# Mutating a minibinder against a ChrR-like cupin protein

The target is a ChrR-like cupin domain-containing protein from Micromonosporaceae, and the sequence used here may be a single domain of it. Its binding site spans strands and loops that present tryptophan, proline, histidine and charged side chains.

Target sequence: MDRLTMLDSAEIDRLPWWPVPGCPGVAAKDLWSAGDQHDALISYRPGCCTPGRPHLTAHQHIWVVAGSAMIAGRTAAAGSYLHVPPRTAHPITAGPQGCLLLQIHRPLPHGGEHPPTLG

Starting minibinder, 70 residues: MSELERFLRKRARRAGYDGEDEDKWTVKIDKNGNLVLYDKNGEPIAMIPFELMSKEQKEKAKKLYPSIAQ

Nothing here is measured in a laboratory: both the structures and the effects of mutations are computed.

At the start, the binder's first helix reaches target W18, D30, G35, H38, H55 and H105, and the loop after it meets target R53, H55 and L56. The binder's third strand and the following loop lie against target P16, W18, P19 and P21. Each trial mutates the working design, meaning the best binder so far, and is compared with it.

1. Relative to the working design, R11K/E20V is predicted to disfavor complex formation. Binder R11, in the first helix, rests against target W18 and forms a salt bridge with target D30, while binder E20 pairs with target R53. Lysine keeps the charge but lacks arginine's flat guanidinium group, and valine cannot form a salt bridge. Either loss could matter, and the variant cannot be placed reliably enough to tell.

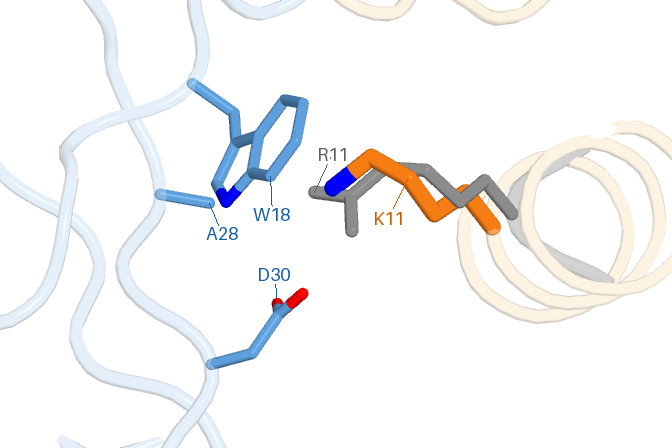
R11K beside target W18, A28 and D30, with the old side chain in gray, the new one in orange and target residues in blue. In every panel, a dashed line is a polar contact in that particular model; the text follows the consensus of the predictions, so the two can differ.

2. For the F7Y/R11K variant, predicted binding deteriorates. Binder F7 and R11 both lie against target W18. Tyrosine adds a polar hydroxyl to the ring, and lysine offers less flat surface to the tryptophan. A second setback involving R11K suggests that positive charge alone is insufficient, although the mutation is not tested by itself.

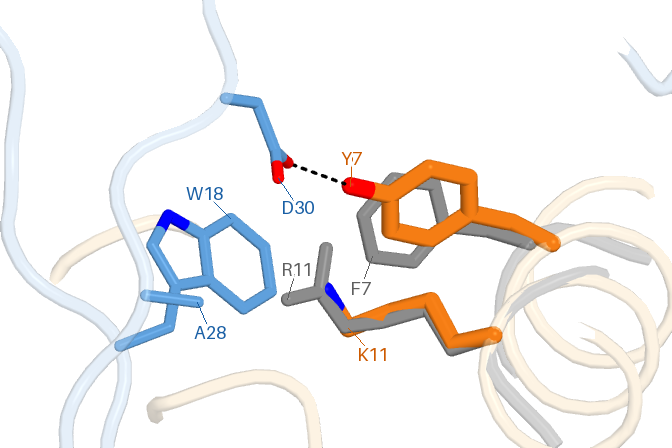
F7Y and R11K near target W18, A28 and D30.

3. Computationally, the binder carrying R11L/Y17F binds far less favorably than the working design. Leucine cannot replace the salt bridge from binder R11 to target D30, and phenylalanine removes the hydroxyl from binder Y17, a loop residue lying against target R53. Leaving the aspartate without its partner is a plausible cause, but the two effects cannot be separated.

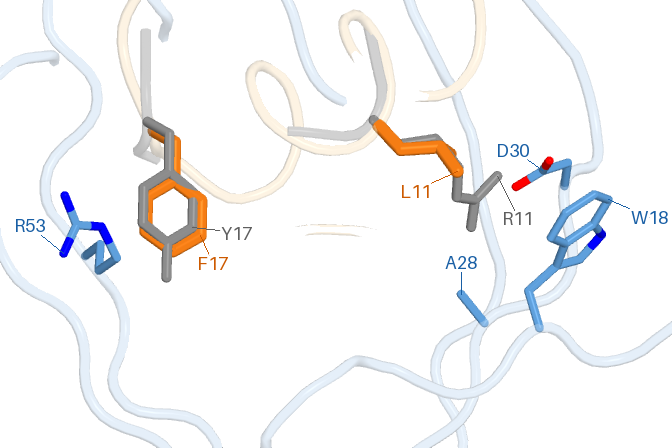
R11L/Y17F laid onto the earlier design's pose, with target W18, D30 and R53.

4. A15I/L52F appears in the model to disfavor complex formation. Binder A15, in the first helix, only grazes target R53 and H55, whereas binder L52 sits in a loop against target P16 and W18. Both replacements add bulk, so crowding is possible, though the variant's placement is too uncertain to show it.

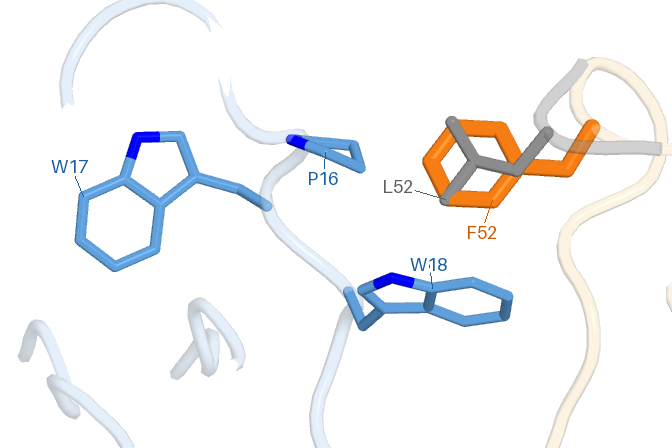
L52F beside target P16, W17 and W18.

5. For Y17F/D18H, binding is expected to weaken. Binder Y17 leans on target R53, while binder D18 contacts target H55 and L56 and hydrogen-bonds to the latter's backbone. A larger, mostly neutral histidine may not reproduce that bond, and the missing tyrosine hydroxyl may also contribute.

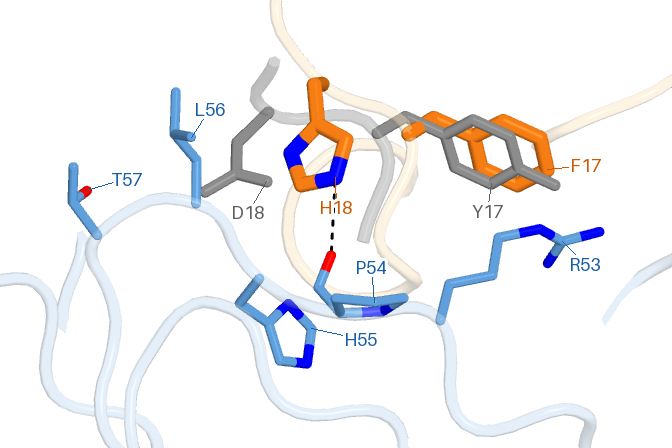
Y17F and D18H along target residues R53 to T57.

6. In the calculation, G19L/I45Y binds much less favorably than the working design. Binder G19, in a loop, brushes target L56, and binder I45, in the third strand, brushes target P21. Such marginal contacts do not explain so large a drop. Replacing a flexible glycine or a strand-favoring isoleucine might instead disturb the binder's own shape.

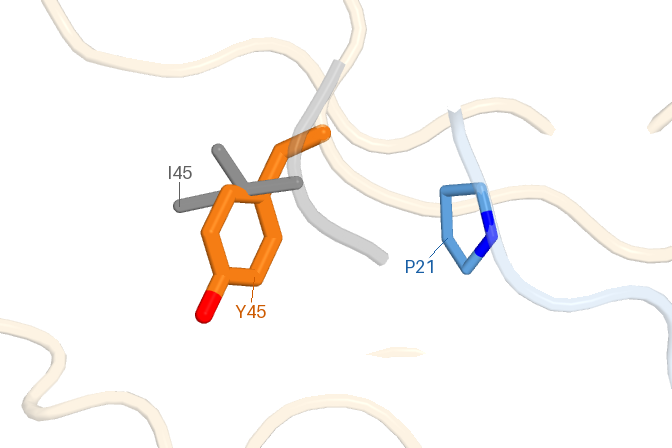
I45Y next to target P21.

7. Relative to the working design, R14N/D18E is predicted to strongly disfavor complex formation. Binder R14, in the first helix, lies against target H38 and H105, hydrogen-bonds to H38, and bonds through its backbone to target H55. Asparagine is probably too short to cover these histidines, while the longer glutamate may misplace the carboxylate that meets the backbone of target L56.

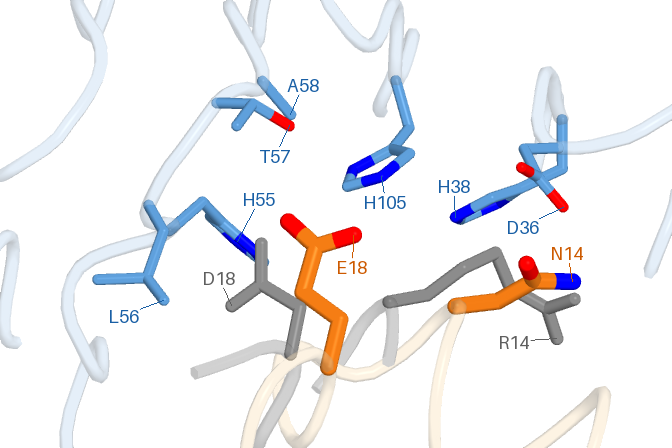
R14N and D18E among target residues including H38, H55, L56 and H105.

8. For the R14T/L52M variant, modelled binding deteriorates. Threonine is short and β-branched, an unlikely match for arginine's reach toward target H38 and H105. Methionine stays hydrophobic but is more flexible than the leucine that meets target P16 and W18. Either could be responsible, and the starting sequence remains the working design.

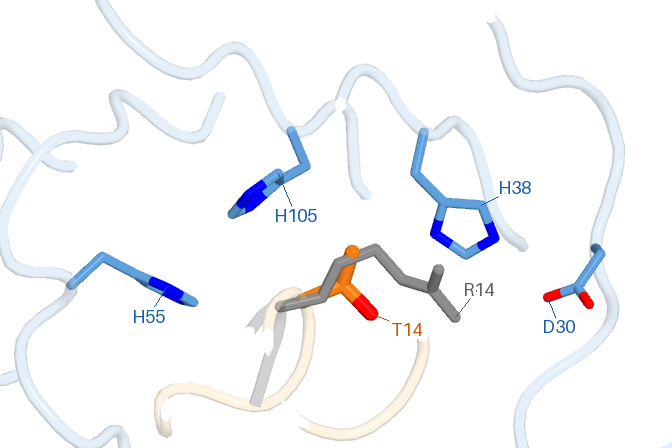
R14T with target D30, H38, H55 and H105.

9. Computationally, the binder carrying R14W/E59K binds more favorably than the working design. Like the arginine, binder W14 contacts target H38, but it also lies against target S33 and D36, hydrogen-bonds to the backbone of target G35, and bonds through its own backbone to target H105. Binder R13 gains a salt bridge with target D36. In exchange, binder K10 loses its bond to target G35, and binder D18 stops resting against target H55 and L56. Binder position 59, in the second helix, has no steady target contact before or after, so the broad indole with its NH donor is the likelier source of the gain, though it is not isolated. Both mutations are carried forward.

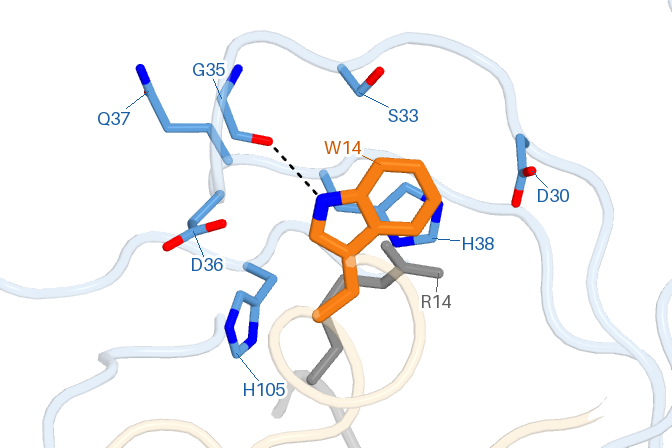
R14W among target residues including S33, G35, D36, H38 and H105.

10. Against the new working design, R11F/Y17Q is predicted to strongly disfavor complex formation. Phenylalanine could in principle stack on target W18, but it cannot pair with target D30 as binder R11 does. Glutamine removes the aromatic ring lying against target R53. Each mutation may therefore break up a favorable pairing of a cation with a ring.

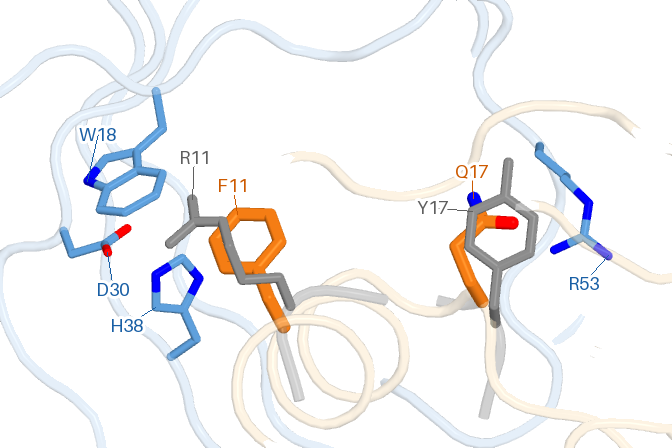
R11F/Y17Q laid onto the earlier design's pose, with target W18, D30, H38 and R53.

11. For W14E/K63E, predicted binding falls sharply. Binder K63, in the second helix, has no lasting contact with the target, which points toward position 14. Glutamate there gives up the indole's contacts with target S33, G35, D36 and H38, and its negative charge may be repelled by that aspartate.

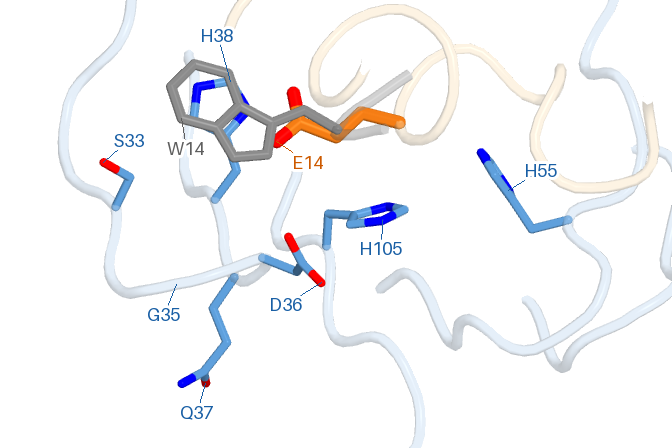
W14E near target S33, G35, D36, H38 and H105.

12. In the model, D18E/A46H binds far less favorably than the working design. Binder D18 now hydrogen-bonds to target T57, and binder A46, in the third strand, only skims target P21. An extra methylene could spoil the hydrogen bond, or histidine could be too bulky for the alanine's place. No dependable structure of the complex distinguishes these possibilities.

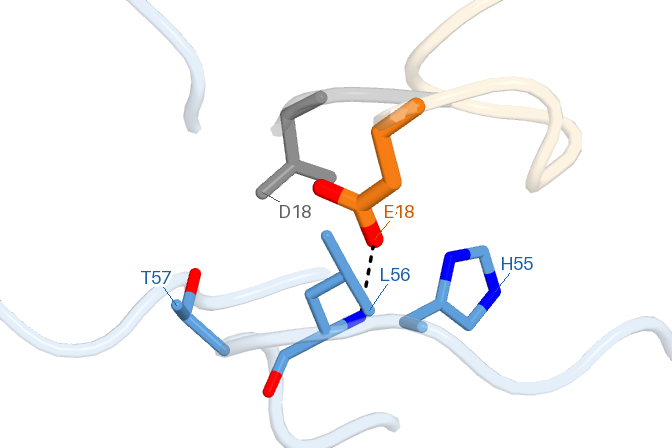
D18E beside target H55, L56 and T57.

13. W14A/G19D is computed to strongly disfavor complex formation. Alanine suits a helix, but its methyl group can neither cover target S33, D36 and H38 nor donate the indole's hydrogen bond to target G35. Aspartate also adds charge and restricts the binder loop where glycine lightly touches target L56, so the loss may have more than one source.

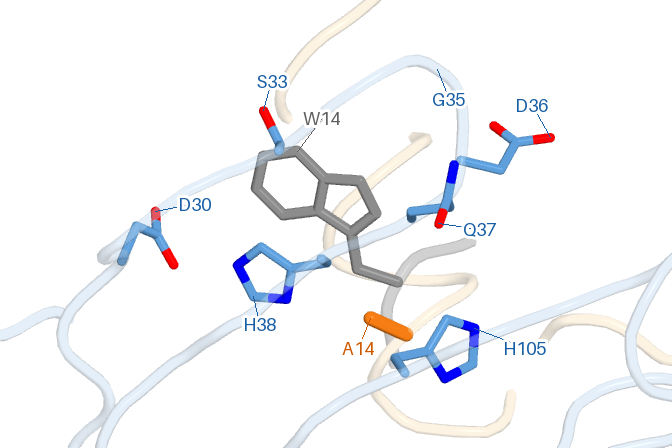
W14A with target S33, G35, D36, H38 and H105.

14. For the E20Q/I48Y variant, predicted binding improves greatly. The salt bridge from binder E20 to target R53 disappears, and Q20 makes no steady target contact. In the binder's third strand, Y48 lies against target W18, as isoleucine did. An aromatic ring may fit that tryptophan better, but the contact partner is unchanged and removing a negative charge could also help. Both mutations join the working design.

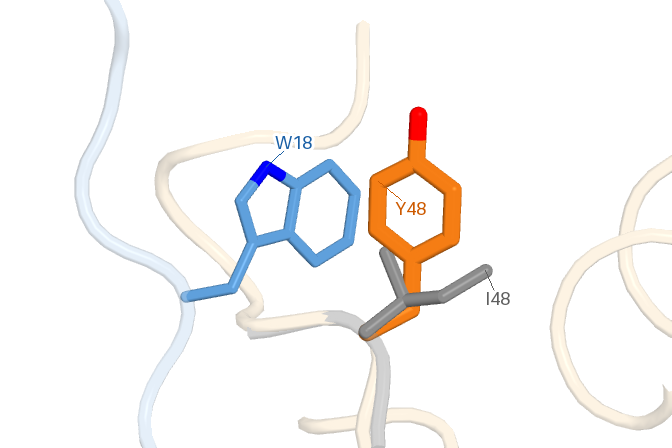
I48Y beside target W18.

15. Computationally, the binder carrying W14F/Y48I binds much less favorably than the working design. Phenylalanine is aromatic but smaller than tryptophan, and it lacks the NH that bonds to target G35. Y48I returns isoleucine to the position facing target W18. The result fits a role for the indole, the tyrosine or both.

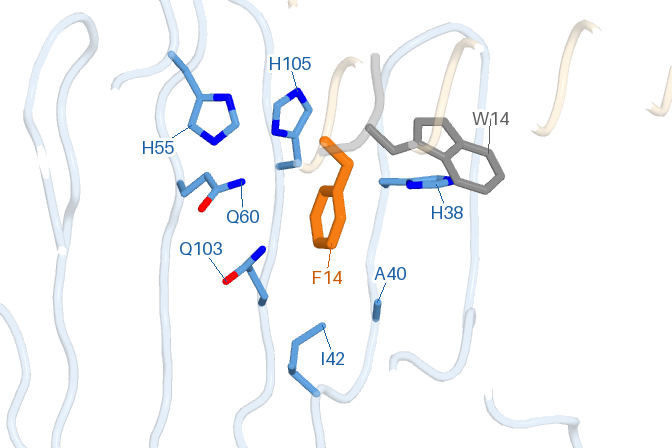
W14F with target residues including H38, H55, Q103 and H105.

16. Relative to the working design, W14K/Y48I is predicted to strongly disfavor complex formation. Lysine might be attracted to target D36, but its narrow chain offers little of the surface that tryptophan spreads over target S33 and H38. Because the tyrosine facing target W18 is again removed, the cost of lysine alone is unknown.

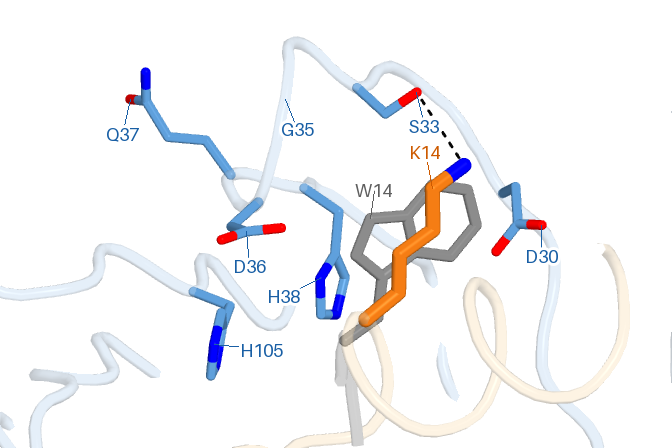
W14K near target D30, S33, G35, D36 and H38.

17. For R11I/Q20F, binding is expected to deteriorate greatly. Isoleucine gives up binder R11's salt bridge to target D30 and its flat surface for target W18. Binder Q20 has no steady target contact to lose, although phenylalanine could alter its loop. Together with the earlier substitutions at position 11, this suggests that the missing arginine is the main cost.

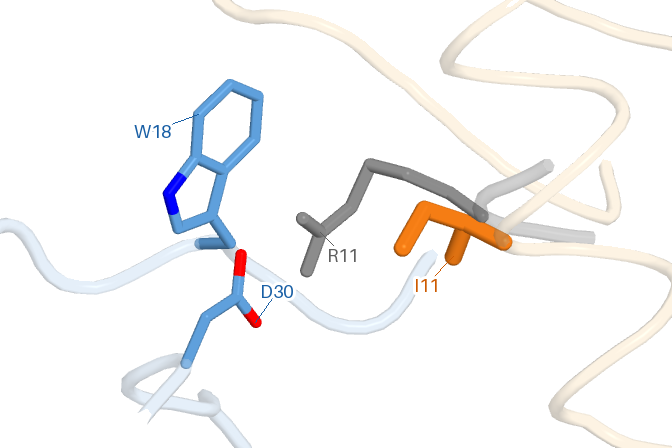
R11I laid onto the earlier design's pose, with target W18 and D30.

The best design overall comes from trial 14 and carries R14W/E20Q/I48Y/E59K. Its predicted binding is far better than that of the start, and its interface is modelled with confidence.

Final sequence: MSELERFLRKRARWAGYDGQDEDKWTVKIDKNGNLVLYDKNGEPIAMYPFELMSKEQKKKAKKLYPSIAQ

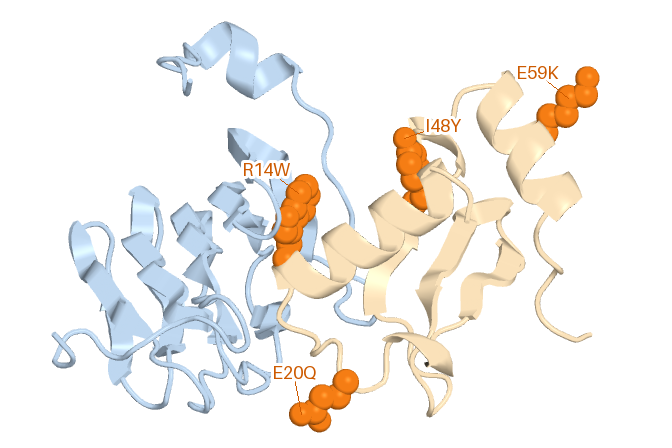
The final complex, with the target in pale blue, the binder in pale orange and the side chains that differ from the start as orange spheres.

The predictions favor a binder that surrounds target W18 and the nearby prolines with aromatic and hydrophobic side chains. Binder F7, Y48, P49 and L52 all meet that tryptophan. Binder L52 also reaches target P16, binder M47 and P49 cover target P19, and binder P44 meets target P21. Arginine appears to suit binder position 11 because it both lies against target W18 and pairs with target D30. At binder position 14, the predictions favor tryptophan, which covers target S33, D36 and H38 and hydrogen-bonds to the backbone of target G35. Binder R13 supplies a positive charge for target D36, and binder Y17 a ring for target R53. The salt bridge from binder position 20 appears dispensable, at least alongside Y48.

The predictions argue against replacing binder R11, even with lysine, against a smaller side chain in place of W14, and against giving up Y48. Variants that alter binder residues 17 to 19, or enlarge the lightly touching binder residues 15, 45 and 46, also fare worse. Since every mutation is tested with a partner, these preferences for single positions remain inferences.